A Minibinder on a Helical Face of Gamete Antigen 27/25

The target is gamete antigen 27/25 (putative) from *Plasmodium relictum*, and the binder is a small helical protein of 87 residues. The chemical problem is one of mixed character. Most of the target's site is built from helices. Aromatic and aliphatic side chains (Y55, Y79, F83, V52, V53, L168) form greasy patches that reward close packing. Around them lie polar groups (Q161, Q164, N165, S87, S90) that want hydrogen bonds, and charged ones of both signs (E46, E50, D56, D91, K49, R169). A binder must bury the first kind without leaving the others unsatisfied. All structures and binding effects described here were computed by models; nothing was measured in the laboratory.

Target sequence: MNDPVKQEDMACGGDPSFEECKLASNVELEITLRYLYKLKEESNDEAKKEAVVNYDAIVKEIANFEKQCKYKVREAMLYTMSFRISSRLSDYIFDEPLTDEYCLKLKEIFNMEEKIFQKVFLEVLEKDDVRERKKIIDNVNLIKSYLREKEKSMGITLSEQKLQNAALRIGGFICDLISLTIVPSKNFPIEPDDDNPPS

Starting binder sequence: NKIVQYALYLFQYYAKYKSKYRFLYLIVFFLKFLLKQVEESDDYDEDIEEEIEELIDEAEEAIDNKDDENFDEIYDEVVDVSEEMIE

In silico complex, binder last:
């Protein structure tokens, strides 16, 4: 039961509500789409490469959204939100020209990722124990299986690389939202991937 | 510096990326973020700034050449410089 809550009560520490996290994920999606359409207007592939790794430019787009939509992104999340926007866009913007049709396809894909984020986050919030939460967040294969199931229902087929990256973004976003309960790990080295040569 | 600490944590979490070549873009992104933190720091350190700039050049050269042969070395150095900034 979601009773109205006084602002003072919501200022207490602890886990964020699902509704707060759903809003945060919708905000990140909207900013991602705004930046996508900014990249679409860019006529030069080199300028797109520079823009997609440009921390200051992405943070400026976040600030424009905050002013226009009267939403405040927490300062601690500016880097990680910007990183996920860069990661998501760099996965796709060089595969095909950014036509209206392709951008609509990307919007559909990003909405799919959003729905799976909400599903995974609900499962994390059901656990009281930080170790059980970490098991879900770190279970990249589980999150990928949710994405595979959803893509089938939508008639979409993403490469294994793109599913892996989307699952990592979902887990990383959840880590941002409950970060005080997750301990950094230095044991995640990148392994060579012979199936993904530079094109 | 808590911001750099959190940023490094998530950078290493994303290190499970399937493609080293695609992750070089995220290395450049992270290094540019670190550079901004150095420039805004009260304890400005020119040696760290120069190290970050050299790593950016190396990562960008790898991207331009479509060559991830030195990826592990670049990655390890990025982690090392980040840890110096956290101290």
């Amino acid at each position: 039961m979601n009773d109205p809550v006084k602002q003072e009560d919501m200022a207490c520490g602890g886990d964020p509500s699902f509704e707060e996290c759903k809003l945060a994920s919708n905000v990140e999606l909207e900013i991602t789409l705004r930046y996508l359409y900014k990249l679409k207007e860019e006529s030069n592939d080199e300028a797109k490469k520079e823009a997609v790794v440009n921390y200051d430019a992405i943070v400026k787009e976040i600030a424009n959204f905050e002013k226009q939509c009267k939403y405040k992104v927490r300062e601690a999340m500016l880097y990680t939100m910007s990183f996920r926007i860069s990661s998501r866009l760099s996965d796709y913007i060089f595969d095909e020209p950014l036509t209206d049709e392709y951008c609509l396809k990307l919007k559909e894909i990003f909405n799919m990722e959003e729905k799976i984020f909400q599903k995974v986050f609900l499962e994390v919030l059901e656990k009281d124990d930080v170790r059980e939460r970490k098991k879900i967040i770190d279970n990249v294969n589980l999150i990928k299986s949710y994405l595979r199931e959803k893509e089938k229902s939508m008639g979409i087929t993403l490469s294994e690389q793109k599913l892996q990256n989307a699952a990592l973004r979902i887990g990383g976003f959840i880590c941002d939202l409950i970060s005080l309960t997750i301990v950094p790990s230095k044991n995640f080295p990148i392994e060579p991937d012979d199936d993904n040569p530079p094109s | 510096n808590k911001i750099v600490q959190y940023a490094l944590y998530l950078f290493q979490y994303y290190a499970k990326y399937k493609s080293k070549y695609r992750f070089l873009y995220l290395i450049v992104f992270f290094l540019k973020f670190l550079l901004k933190q150095v420039e805004e720091s009260d304890d400005y350190d020119e040696d760290i700034e120069e190290e970050i700039e050299e790593l950016i050049d190396e990562a960008e050269e790898a991207i331009d050449n479509k060559d991830d042969e030195n990826f592990d070395e670049i990655y390890d150095e990025v982690v090392d410089v980040s840890e110096e900034m956290i101290e």

In the starting model, binder helices 1 and 2 made most of the contacts. Y9, Y13, Y14 and Y17 lined helix 1, with Y13 and Y14 against the target's L168. On helix 2, F29 and F33 met Y55 and Y79, K36 paired with the acid D56, and R22 with the acid D95. This sequence was the first parent sequence.

1. The first step was K16I, near the end of binder helix 1. K16 rested against the target's L168, and its backbone hydrogen-bonded to Q164. The replacement left predicted affinity essentially unchanged, and the parent sequence was kept. I16 still touched L168, but the backbone bond to Q164 was no longer seen, nor was the contact between the binder's K36 and Y55. Isoleucine's greasy side chain probably suits L168 well enough to offset such small losses.

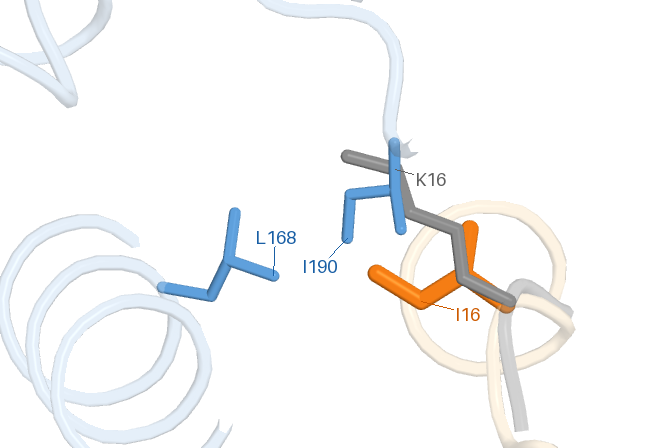
Close-up of K16I, with the old lysine in gray, the new isoleucine in orange and the target's L168 and I190 in blue. Throughout, dashed lines are the polar contacts of just the one model drawn; only those that persist from model to model count as bonds in the text.

2. Next came F33I, in the middle of binder helix 2. F33 lay against two target tyrosines, Y55 and Y79. The variant is expected to be a weaker binder, so F33 stayed. The model could not place I33 at the interface with confidence, so its contacts are unknown. A likely reason is that isoleucine lacks the flat aromatic ring that suits a pair of tyrosines.

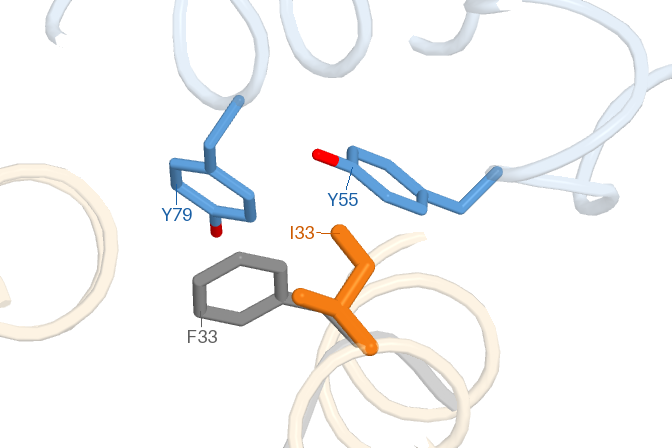
Close-up of F33I beside the target's Y55 and Y79.

3. The third step, Y9S, exchanged a large aromatic residue on binder helix 1 for a very small polar one. Y9 had packed against the target's C175, I182, V183 and P184. The modelled interface improved, and S9 was carried into the parent sequence. Only slight contact remained, with I182 and P184. Fewer contacts do not explain a gain; perhaps the bulky tyrosine had fitted this spot poorly.

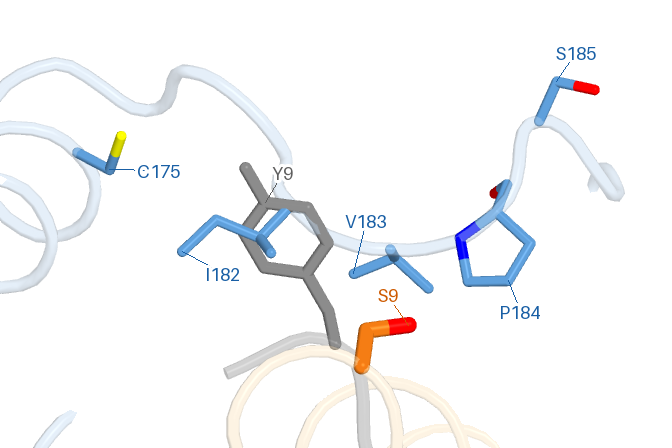
Close-up of Y9S, with the target's C175, I182, V183, P184 and S185.

4. One helical turn further along, Y13K was tried. In the parent sequence Y13 packed on the target's L168 and I182, both aliphatic. The replacement is expected to reduce affinity greatly, and it was dropped. No reliable position could be modelled for K13. Placing a positive charge among greasy side chains is probably costly, because the lysine would have to give up water without gaining a partner.

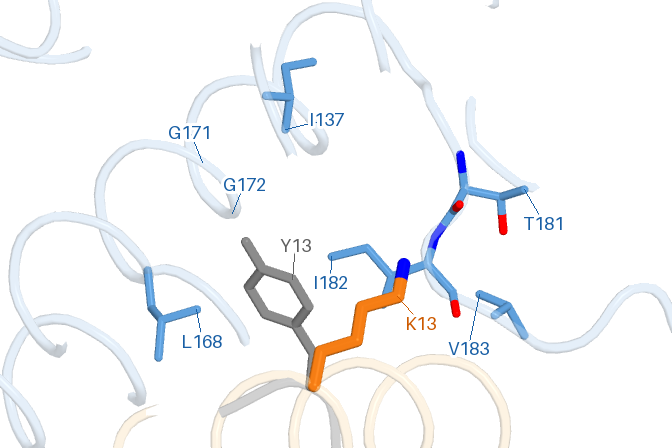
Close-up of Y13K, with the target's I137, L168, G171, G172, T181, I182 and V183.

5. Three replacements were then made together: K18Q + L26D + K32N. K18, in the loop after helix 1, had no lasting contact with the target; L26 packed on F83 and S87, and K32 on V53, both from binder helix 2. The result was a large predicted gain, and all three entered the parent sequence. The binder settled into a shifted pose. Q18 now hydrogen-bonded to N165, D26 still touched F83, and the side chain of N32 hydrogen-bonded to the backbone of V53. The unchanged R22 gave up its salt bridge with D95 but gained hydrogen bonds to S87 and contact with S90. S19 lost its packing on Q161, and Y25 its contact with V52. Better-satisfied polar groups may account for the gain, but the step cannot say which replacement mattered most.

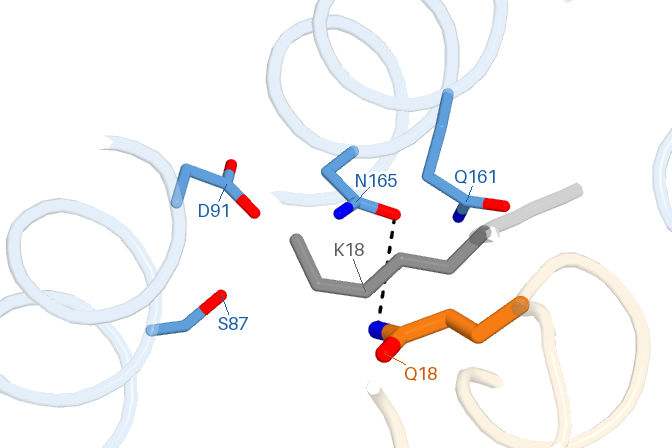
Close-up of K18Q, with the target's S87, D91, Q161 and N165.

6. Another triple followed: F29K + F30H + I63A. F29 was a centrepiece of binder helix 2, packed among V53, Y55, Y79, S82, F83 and S86. Its neighbour F30 touched Y79, while I63 on helix 3 only grazed K49. The variant is expected to be a much weaker binder, and the parent sequence stood. None of the three new side chains could be placed with confidence. Swapping F29's broad greasy surface for a charged lysine is the most plausible cause, though the three were never separated.

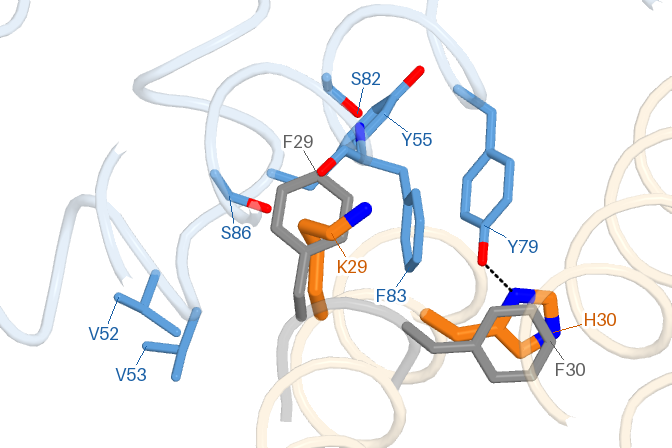
Close-up of F29K and F30H, with the target's V52, V53, Y55, Y79, S82, F83 and S86.

7. S19P fell in the loop between the first two binder helices, where the backbone of S19 hydrogen-bonded to the target's Q161. A predicted loss followed, and serine was retained. P19 still packed on Q161, but the hydrogen bond was gone. That fits proline's chemistry: its ring leaves the backbone with less capacity for hydrogen bonding.

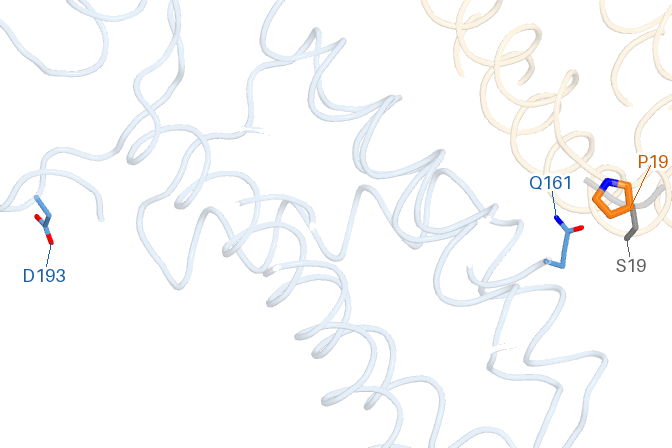
Close-up of S19P, with the target's Q161 and D193.

8. Position 33 was revisited with F33W, which keeps an aromatic ring but enlarges it. F33 was still packed on Y55 and Y79. The modelled interface deteriorated, and the replacement was not kept. W33 touched the same two tyrosines, so the contacts themselves do not explain the loss. Tryptophan's extra bulk may simply fit less well in the space that phenylalanine fills.

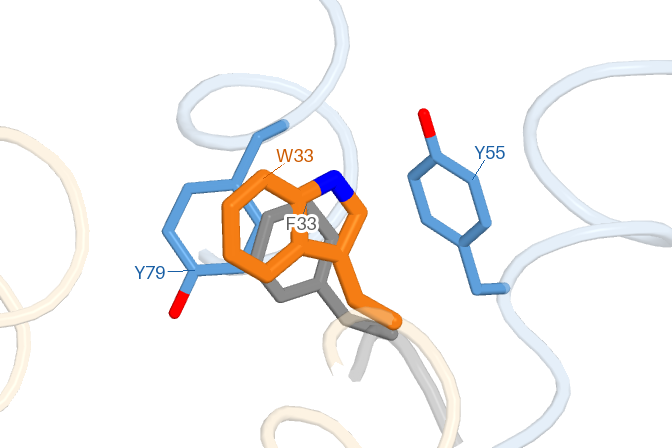
Close-up of F33W beside the target's Y55 and Y79.

9. N32G tested one of the residues introduced in the earlier triple. The side chain of N32 hydrogen-bonded to the backbone of the target's V53. Affinity is expected to fall sharply, and N32 remained. G32 made no lasting contact, and the pose shifted. Elsewhere, Y6 lost T80, Q18 lost its hydrogen bond to N165, and R22 lost S90. Glycine has no side chain with which to replace the asparagine's bond, which probably began the trouble.

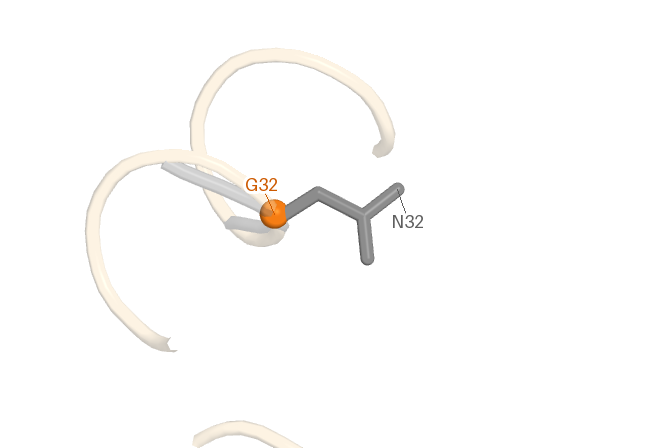
Close-up of N32G, where no target residue lies close enough to be drawn.

10. With F33L, position 33 received a third alternative, again in place of a ring packed on Y55 and Y79. This variant is expected to bind far more weakly, and F33 was kept once more. L33 had no dependable modelled position. Leucine is greasy and of moderate size but not aromatic, so the ring itself seems to matter here, as the isoleucine result also suggested.

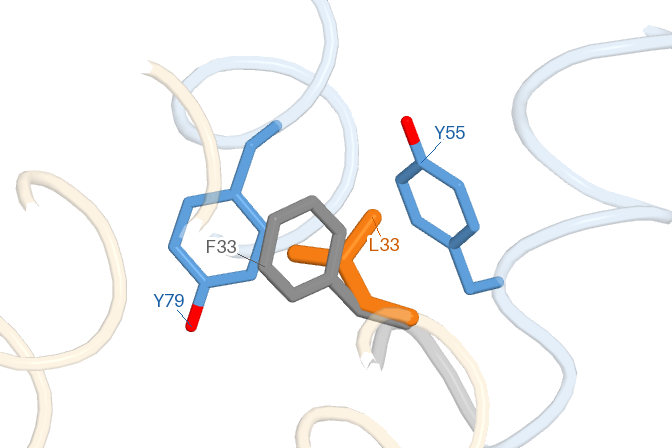
Close-up of F33L beside the target's Y55 and Y79.

11. Y13K was then repeated in the improved parent sequence, which now carried Q18, D26 and N32. Y13 again packed on the target's L168 and I182. The outcome was again a large predicted loss, and tyrosine stayed. K13 could not be placed reliably in this background either. The earlier inference still holds: a charged side chain is a poor match for this aliphatic surface.

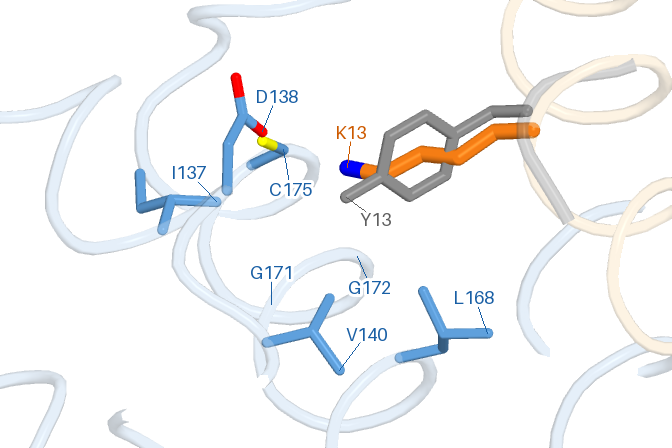
Close-up of Y13K in the later background, with the target's I137, D138, V140, L168, G171, G172 and C175.

12. E60S lay on binder helix 3, at the margin of the interface. E60 had no lasting contact in the parent sequence, although in the starting model it sat close to the target's E50, a residue of like charge. The replacement is expected to enhance affinity, and S60 was adopted. Serine made no lasting contact either, so direct contacts do not explain the gain. Removing a negative charge near an acidic residue may have eased a repulsion.

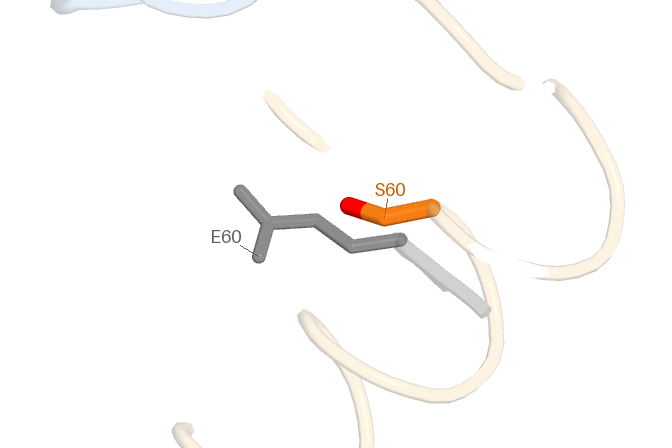
Close-up of E60S, where no target residue lies close enough to be drawn.

13. Four replacements arrived together: V4I + F11L on helix 1, N70D in a loop and E84K on helix 4. None of the old residues held a lasting contact with the target. The variant is expected to be a stronger binder, and all four joined the parent sequence. The new residues did not touch the target either. Among unchanged residues, the backbone of Y17 gained a hydrogen bond to Q164 and Y25 gained contact with S90, while F30 lost its packing on Y79. These small changes do not clearly explain the gain, and no single replacement can be credited.

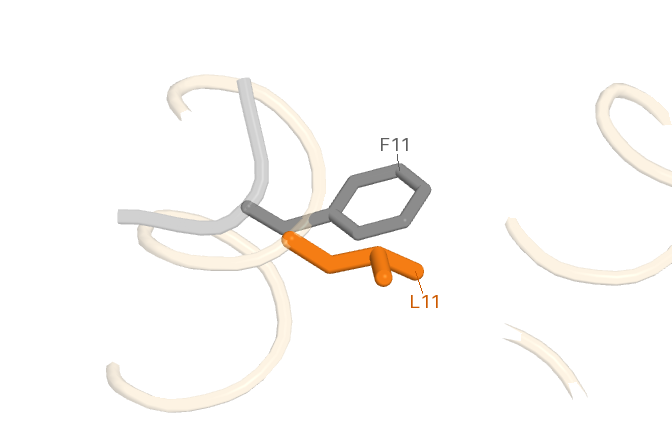
Close-up of F11L, where no target residue lies close enough to be drawn.

14. The next step combined K20Y + R22K + F30S on binder helix 2. K20 had no lasting contact and F30 only brushed Y79. R22, in contrast, hydrogen-bonded to the side chain and backbone of S87, packed on S90 and formed a salt bridge with D91, despite lying near the like-charged R169. The modelled interface deteriorated badly, and the parent sequence was unchanged. None of the new side chains had a trustworthy position. Lysine keeps arginine's charge but offers fewer hydrogen bonds, which may be part of the cause; the step does not isolate it.

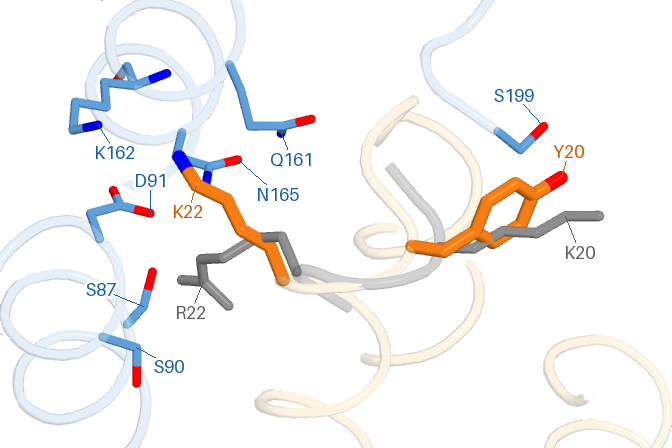
Close-up of R22K and K20Y, with the target's S87, S90, D91, Q161, K162, N165 and S199.

15. S19P was tried again in the latest parent sequence, where the backbone of S19 still hydrogen-bonded to Q161. Once more the variant is expected to be a weaker binder, and serine was kept. As before, P19 packed on Q161 without the hydrogen bond, consistent with proline's reduced backbone bonding.

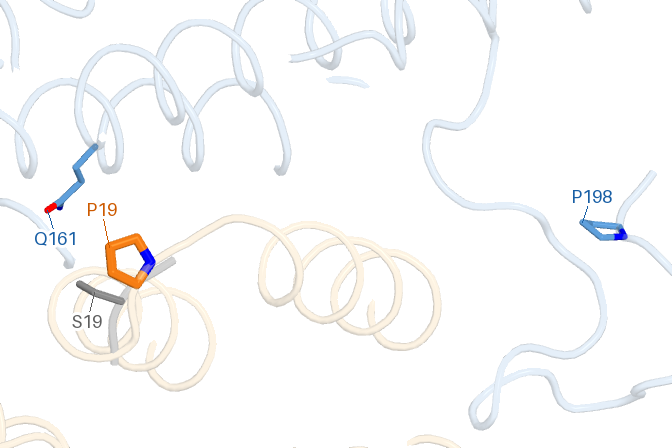
Close-up of S19P in the later background, with the target's Q161 and P198.

The best design was therefore the parent sequence formed at step 13, carrying Y9S, K18Q, L26D, K32N, E60S, V4I, F11L, N70D and E84K. It is expected to be a much stronger binder than the starting design.

Final binder sequence: NKIIQYALSLLQYYAKYQSKYRFLYDIVFFLNFLLKQVEESDDYDEDIEEEIEELIDEASEAIDNKDDEDFDEIYDEVVDVSEKMIE

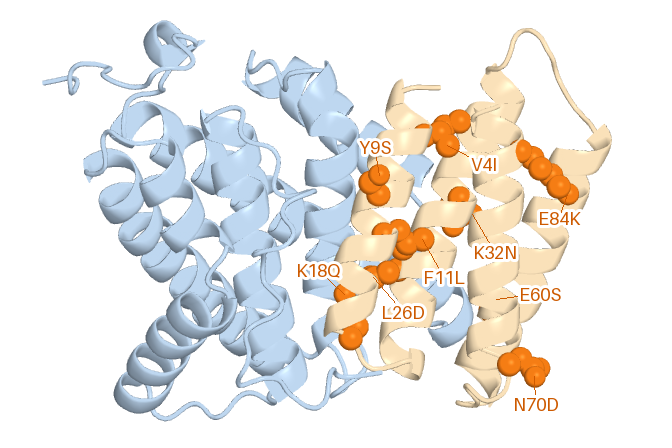
The whole final complex, with the target in pale blue, the binder in pale orange and the side chains that differ from the start shown as orange spheres.

What this target wants from a binder, as far as the predictions go, is an aromatic core with well-placed polar groups around it. Binder position 33 favors phenylalanine against Y55 and Y79: isoleucine, leucine and tryptophan were all predicted to be worse. Position 13 favors tyrosine beside L168, and lysine should be avoided there. F29 has the broadest packing in the final model and is probably best left aromatic, though it was only tested alongside other changes.

Among the polar positions, 32 favors asparagine, which can bond to the backbone of V53; glycine cannot. Position 19 favors serine over proline, keeping the backbone bond to Q161. Arginine at 22 serves S87, S90 and D91 together and looks worth keeping, but its loss was never tested alone. K36, which pairs with D56, was never varied.

Not every contact deserves protection. Position 9 did better with small serine than with large tyrosine, and position 16 tolerated either lysine or isoleucine. At position 60, away from direct contact, serine was favored over glutamate, so needless negative charge near the target's acidic residues is best avoided. The gains from the grouped changes belong to the groups, not to any one member.